# Mutating a minibinder against a Frankiaceae sigma-70 family RNA polymerase sigma factor

Target sigma factor sequence: MTERADRPEPVAPAPLAPQRRSPVPADSRVVAAFSGFYREDMPRLVAFLMWLGAQPADAVEIAQDTMTEVFRRWDDLTTPKAWARTVASRAYGRRLATLREDPVDDPAASVPTPPGSTGIDALVDTHEVVALFAQLPMRQRQVMAWTFDGFTPAEISAELGLSAEAVRASLYKARATLVRLRKEADPR

Starting binder sequence: MFTYEELKELLERLQKEAKKLEKIKKSGSDSDEFTRYALKVAFLIDFLLEQLEKSDGDDDDFKDFKATLKIMAKRFMPNNDDAFKFFTKA

None of these binders was made or assayed, so all structures and effects on binding are computed predictions.

## Round 1

The first variant was p.Glu6Tyr/p.Phe43Trp. In the starting binder, which served as the reference, Glu6 rested against target Pro56. Phe43, on the binder's second helix, packed against target Phe34 and Tyr38 and shared a backbone hydrogen bond with Tyr38.

Predicted binding was far weaker, and no reliable pose emerged. Tryptophan may have been too bulky for the space beside those aromatic rings, although Tyr6 could also have been responsible.

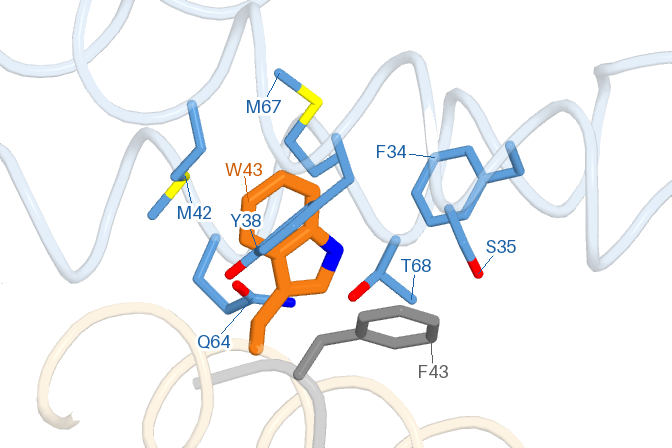
Binder p.Phe43Trp overlaid near target Phe34 and Tyr38, with the old side chain gray, the new one orange and target residues blue. The close-ups each come from a single predicted structure, whose polar contacts are dashed; a bond that most other predictions lack is treated as absent in the text.

## Round 2

Next came p.Lys40Tyr/p.Gln51Thr, both on the second helix. Binder Lys40 lay along target Gln64 and formed a salt bridge with Asp65, while binder Gln51 touched target Leu123.

The pair was predicted to destabilize the complex severely, leaving its geometry uncertain. Tyrosine cannot supply a positive charge to Asp65, which was a plausible cause, though the mutations were not tested separately.

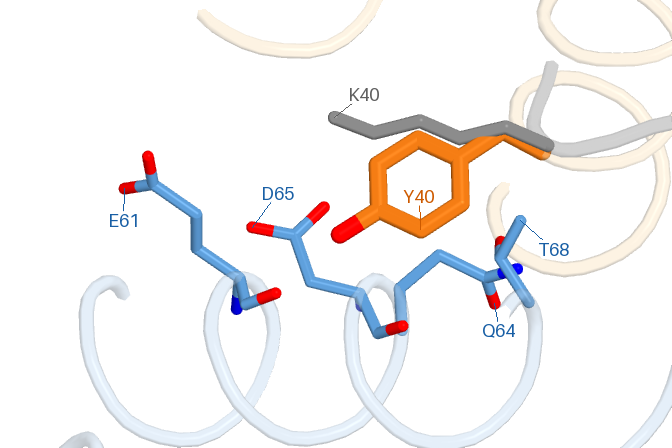
Binder p.Lys40Tyr overlaid near target Glu61, Gln64, Asp65 and Thr68.

## Round 3

In p.Glu17Gln/p.Lys85Glu/p.Lys89Leu, one mutation fell on the first helix and two in the C-terminal tail. None of the old residues had a steady contact with the target.

Predicted binding was stronger, and this variant became the reference. In a shifted pose, binder Gln17 hydrogen-bonded to target Gln64. Binder Lys40 gained a salt bridge to target Glu61 and a backbone hydrogen bond with Gln64, and binder Leu39 reached target Thr68. The new tail residues made no lasting contact. Removing a negative charge near an acidic target helix may have helped, but Gln17 was never tried alone.

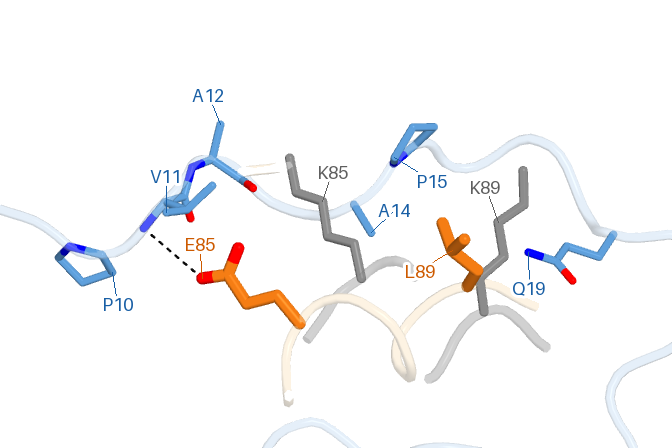
Binder p.Lys85Glu and p.Lys89Leu, overlaid on the new pose with target Pro10, Val11, Pro15 and Gln19.

## Round 4

The mutations p.Phe43His/p.Phe47Leu replaced rings a helical turn apart. Binder Phe43 now sat among target Phe34, Tyr38, Met67 and Thr68, and binder Phe47 covered target Met42 and Val60.

This was predicted to destabilize the complex greatly, and the binder could not be placed with confidence. Histidine is more polar than phenylalanine and leucine is smaller, so together they probably covered this hydrophobic surface poorly.

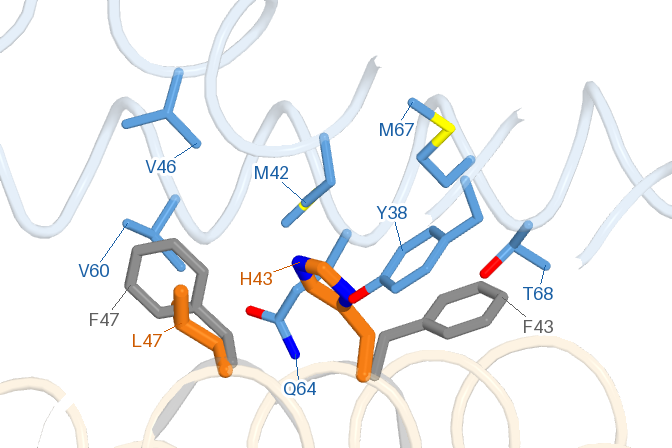
Binder p.Phe43His and p.Phe47Leu overlaid near target Tyr38, Met42, Val60 and Met67.

## Round 5

The variant p.Thr35Ser/p.Glu85Ile altered the second helix and the tail, at positions with no consistent target partner.

These mutations were predicted to stabilize the complex and were carried forward. The pose moved, but neither Ser35 nor Ile85 of the binder settled against the target, so the contacts did not explain the gain.

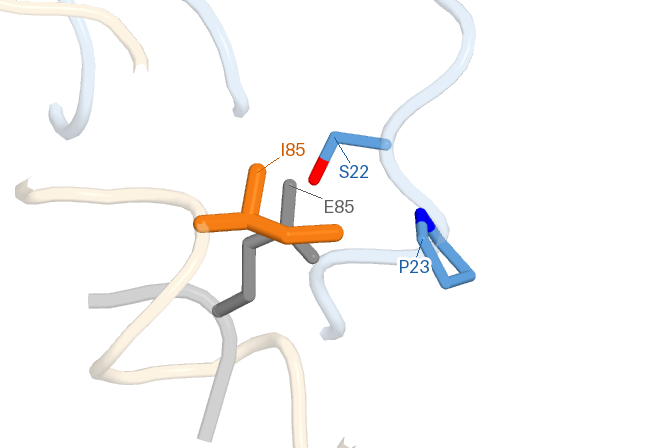
Binder p.Glu85Ile, overlaid on the new pose with target Ser22 and Pro23.

## Round 6

Both ends of the binder changed in p.Phe2Trp/p.Phe86Pro/p.Ala90Lys. Its Phe2 occupied a patch formed by target Val46, Met50, Pro56 and Val60. Its Phe86 lay against target Val31, Phe34 and Phe71, and Ala90 had no regular partner.

Predicted binding grew stronger, making this the new reference. Binder Trp2 kept the same patch and also reached target His127. Pro86 gave up target Val31 but retained Phe34 and Phe71 and added a backbone hydrogen bond with target Ser35. Binder Lys90 stayed free, while Lys40 gained packing against target Glu61. The broader indole ring or a stiffer tail could each have contributed.

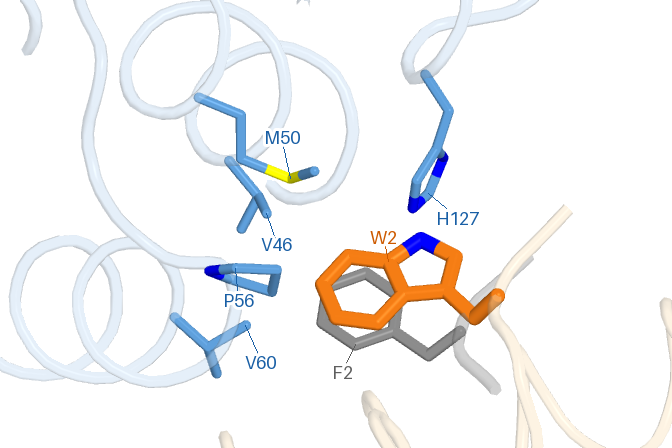
Binder p.Phe2Trp with target Val46, Met50, Pro56, Val60 and His127.

## Round 7

Of the binder residues changed in p.Phe34Val/p.Arg75Lys/p.Pro86Leu, only Pro86 engaged the target steadily, through the target's Phe34, Ser35 and Phe71. The other two lay on the binder's second and third helices.

The result was much weaker predicted binding. Binder Leu86 only grazed target Ser35 and Arg39, and Val34 and Lys75 found no partners. Losing the tail's hold on the target's aromatic rings, which both phenylalanine and proline had provided, was one likely cost. The helix mutations might also have disturbed the binder's fold.

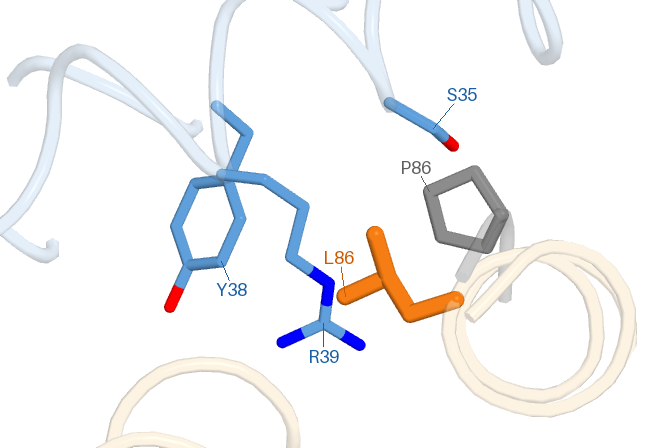
Binder p.Pro86Leu, overlaid on the new pose with target Ser35, Tyr38 and Arg39.

## Round 8

With p.Met1Gly/p.Asp82Val, the binder's first residue and a tail position were replaced. Met1 shared a backbone hydrogen bond with target Asp125, whereas Asp82 had no stable contact.

The combination was predicted to destabilize the complex and was dropped. Neither new residue held on to the target, and binder Lys40 lost its packing against target Glu61. A backbone bond does not require a methionine side chain, so its loss may have been indirect, perhaps a consequence of Val82.

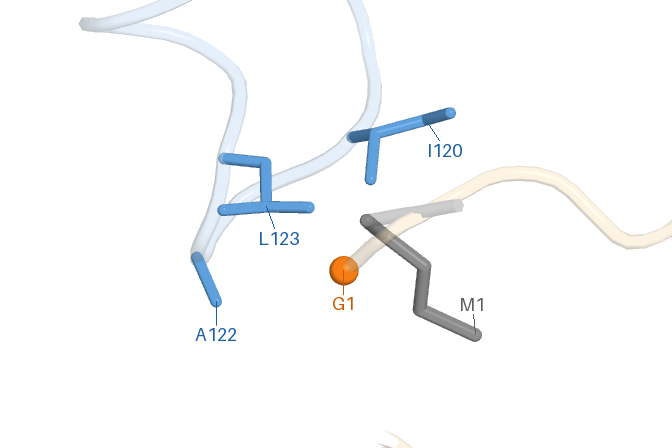
Binder p.Met1Gly with target Ile120, Ala122 and Leu123.

## Round 9

The pair p.Leu69Thr/p.Ile85Glu changed the binder's third helix and tail. Neither old residue touched the target consistently.

Predicted binding became far weaker, with no dependable pose. Glu85 had been compatible with a bound pose in round 3, which cast more suspicion on Thr69. Replacing leucine with a polar, beta-branched residue could have weakened the helix or its packing within the binder.

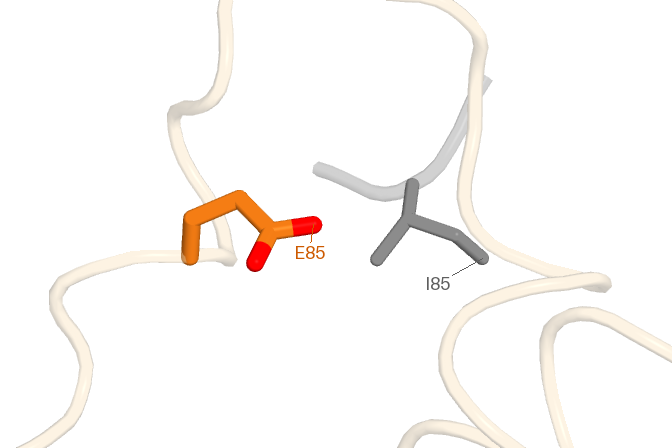
Binder p.Ile85Glu overlaid on the earlier pose, with no target residue close enough to draw.

## Round 10

Two hydrophobic side chains were shortened in p.Trp2Phe/p.Leu39Val. Binder Trp2 spanned target Val46, Met50, Pro56, Val60 and His127, and binder Leu39 leaned on target Thr68 and Phe71.

Predicted binding was weaker than for the reference. Phe2 no longer reached target Val46 or His127, and Val39 kept only target Phe71. Binder Lys40 also lost packing against target Glu61 and Asp65, and binder Asp46 lost a hydrogen bond to target Tyr38. The smaller residues apparently loosened the fit beyond their own sites.

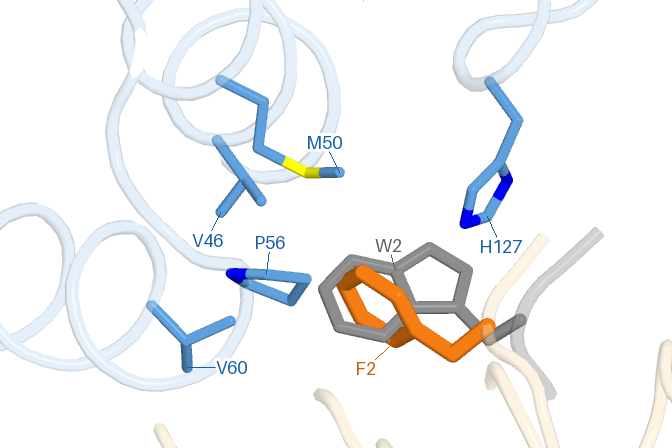
Binder p.Trp2Phe with target Val46, Met50, Pro56, Val60 and His127.

## Round 11

The tail was the site of p.Phe84Ile/p.Leu89Gln. Binder Phe84 packed against target Phe71, while Leu89 just brushed target Arg39.

These changes were predicted to destabilize the complex substantially. The pose shifted, with binder Ile84 lying against target Ser35 and Tyr38 and Gln89 making no steady contact. Binder Phe87 came away from target Tyr38, and binder Lys40 stopped packing on target Glu61. The ring at position 84 may have helped seat the tail, though its effect was not isolated.

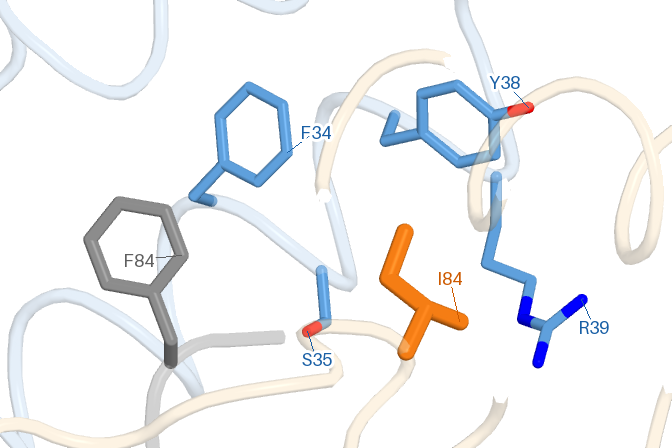
Binder p.Phe84Ile, overlaid on the new pose with target Phe34, Ser35, Tyr38 and Arg39.

## Round 12

The variant p.Trp2Leu/p.Phe43Glu removed aromatic residues from separate sites. Binder Trp2 covered the patch around target Met50 and Pro56, and binder Phe43 nestled among target Phe34, Tyr38, Met67 and Thr68.

Much weaker binding was predicted, and modelling found no convincing arrangement. Glutamate would have put a charge in a largely nonpolar site, while leucine offered less surface than tryptophan. Every variant that replaced Phe43 fared this poorly, although each carried another mutation too.

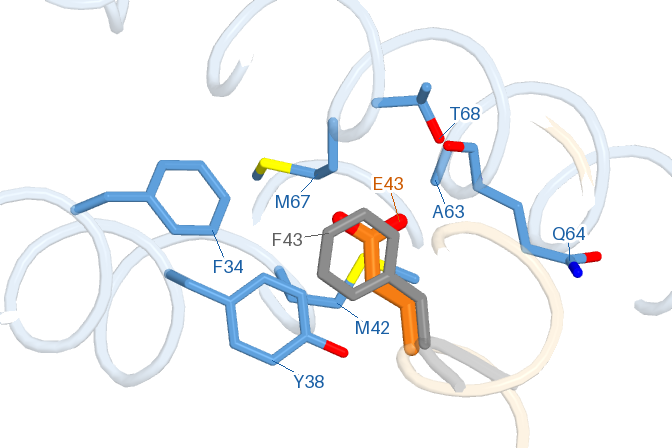
Binder p.Phe43Glu overlaid near target Phe34, Tyr38, Met67 and Thr68.

## Round 13

Glycine went into two binder positions in p.Met1Gly/p.Leu44Gly. Met1 had its backbone hydrogen bond with target Asp125, and Leu44, on the second helix, pressed against target Gln64.

The pair was predicted to stabilize the complex and became the reference. This time Gly1 preserved the bond to target Asp125, so glycine there did not necessarily break it. Gly44 hardly touched target Gln64, while binder Phe47 gained contact with target Pro43. Glycine usually weakens a helix, but removing the leucine may have let this one settle closer to the target.

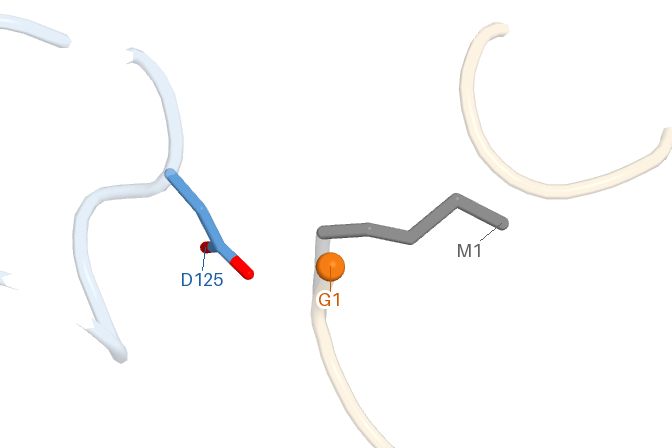
Binder p.Met1Gly, overlaid on the new pose with target Asp125.

## Round 14

Next was p.Glu9Lys/p.Phe34Leu/p.Arg36Lys. Binder Glu9 touched target Ala57, and binder Phe34 had no steady partner. Binder Arg36 formed a salt bridge with target Glu69 while lying against the like-charged target Arg72.

Predicted binding was essentially unchanged, so the reference stayed. Lys9 made only slight contact with target Ala57, and Leu34 remained unengaged. Lys36 lost the salt bridge and packed against target Thr68 and Arg72, still close to the latter's positive charge. These contacts seemed to be adjustable, unless gains and losses had cancelled.

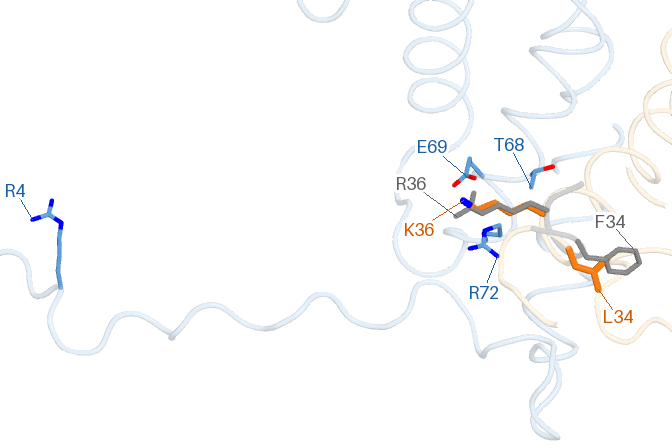
Binder p.Arg36Lys and p.Phe34Leu with target Thr68, Glu69 and Arg72.

## Round 15

In p.Lys40Arg/p.Gly44Asp, both sites faced the same target helix. Binder Lys40 formed salt bridges with target Glu61 and Asp65 and backbone hydrogen bonds with Gln64 and Thr68. Binder Gly44 skimmed target Gln64.

This pairing was predicted to destabilize the complex sharply, and no trustworthy pose remained. Asp44 would have added bulk and negative charge near target Glu61. Arginine kept the positive charge at position 40, but its wider tip may not have fitted where lysine did.

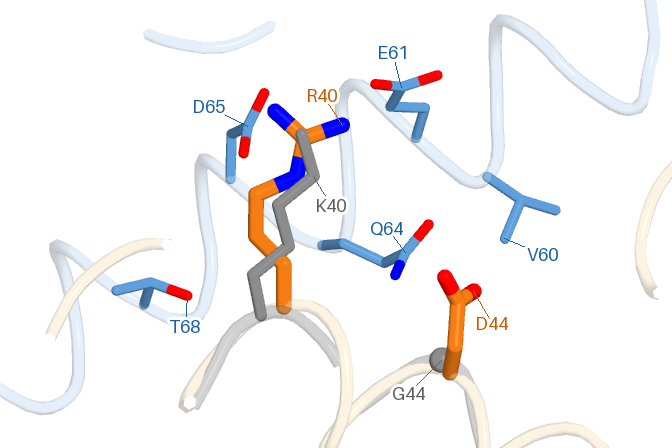
Binder p.Lys40Arg and p.Gly44Asp overlaid near target Glu61, Gln64, Asp65 and Thr68.

## Round 16

The mutations p.Ser55Ala/p.Lys90Leu affected the binder's second helix and last residue, neither site having a persistent target contact.

Predicted binding stayed about level, and the variant was not kept. The pose shifted and binder Ile85 met target Phe34, but neither new residue engaged the target. Extra hydrophobicity at these sites appeared to offer little.

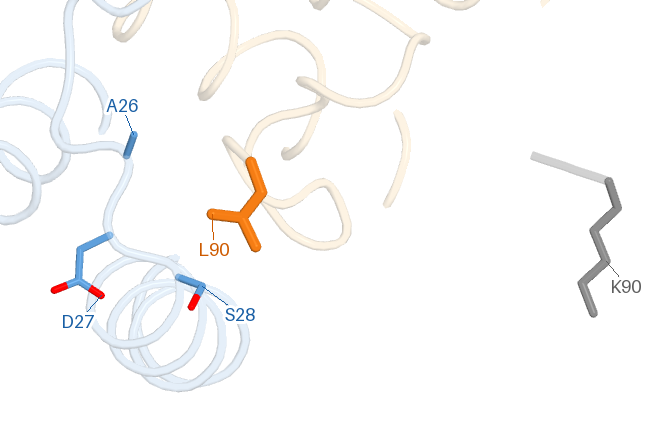
Binder p.Lys90Leu, overlaid on the new pose with target Ala26, Asp27 and Ser28.

## Round 17

In p.Glu6Val/p.Met77Asp/p.Asn80Glu, binder Glu6 was the only old residue with steady contacts. It packed against target Pro56 and His127 and hydrogen-bonded to the histidine.

The predicted stability of the complex hardly moved, and the reference was retained. In a shifted pose, Val6 kept only target Pro56, binder Trp2 lost target His127, and Asp77 and Glu80 stayed free. Binder Ile85 and Phe87 picked up target Val24, and binder Pro86 met target Ala26. These tail contacts may have offset the losses, or His127 may have contributed little.

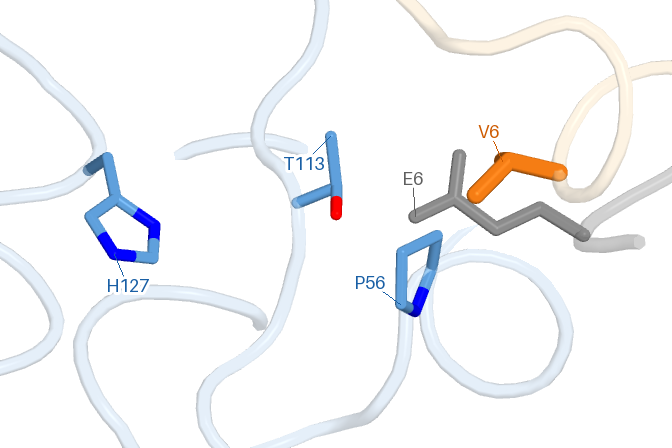
Binder p.Glu6Val with target Pro56, Thr113 and His127.

## The best design and what the target favored

The best design came from round 13 and combined the mutations kept in rounds 3, 5, 6 and 13. Its predicted binding was far stronger than that of the starting binder, and its interface was modelled with confidence.

Final binder sequence: GWTYEELKELLERLQKQAKKLEKIKKSGSDSDEFSRYALKVAFGIDFLLEQLEKSDGDDDDFKDFKATLKIMAKRFMPNNDDAFIPFTLK

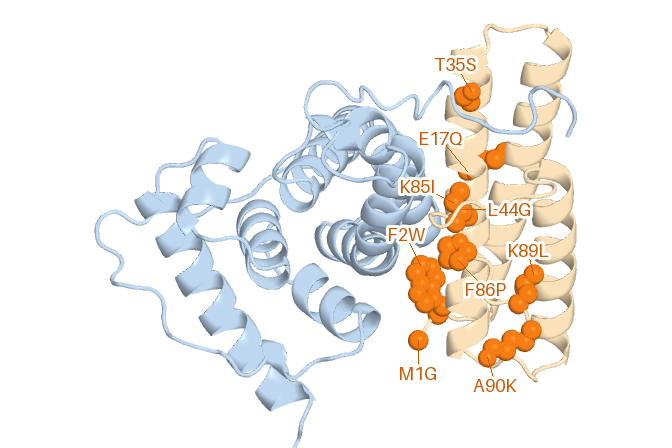
The final complex, with the target pale blue, the binder pale orange and side chains that differ from the start as orange spheres.

The predictions favored a hydrophobic face on the binder's second helix. Phe43 sat against target Phe34, Tyr38, Met67 and Thr68, Phe47 against target Met42, Pro43, Val46 and Val60, and Leu39 against target Thr68, Phe71 and Arg72. At the binder's N-terminus, a large aromatic residue, Trp2, suited the patch around target Val46, Met50 and Pro56.

The target's acidic residues favored positive partners, with binder Lys40 bridging Glu61 and Asp65 and binder Arg13 bridging Asp58 and Glu61. Beside target Gln64, the preferred design had neutral Gln17 and minimal bulk at position 44. The binder's tail did best with Phe84 and Pro86, although its contacts varied between poses.

Mutations always came in groups, so individual preferences remained inferences. The predictions argued against replacing binder Phe43 or Lys40, shrinking the hydrophobic contact residues, putting an acid at position 44, or assuming that a residue without target contacts, such as Leu69, was free to change.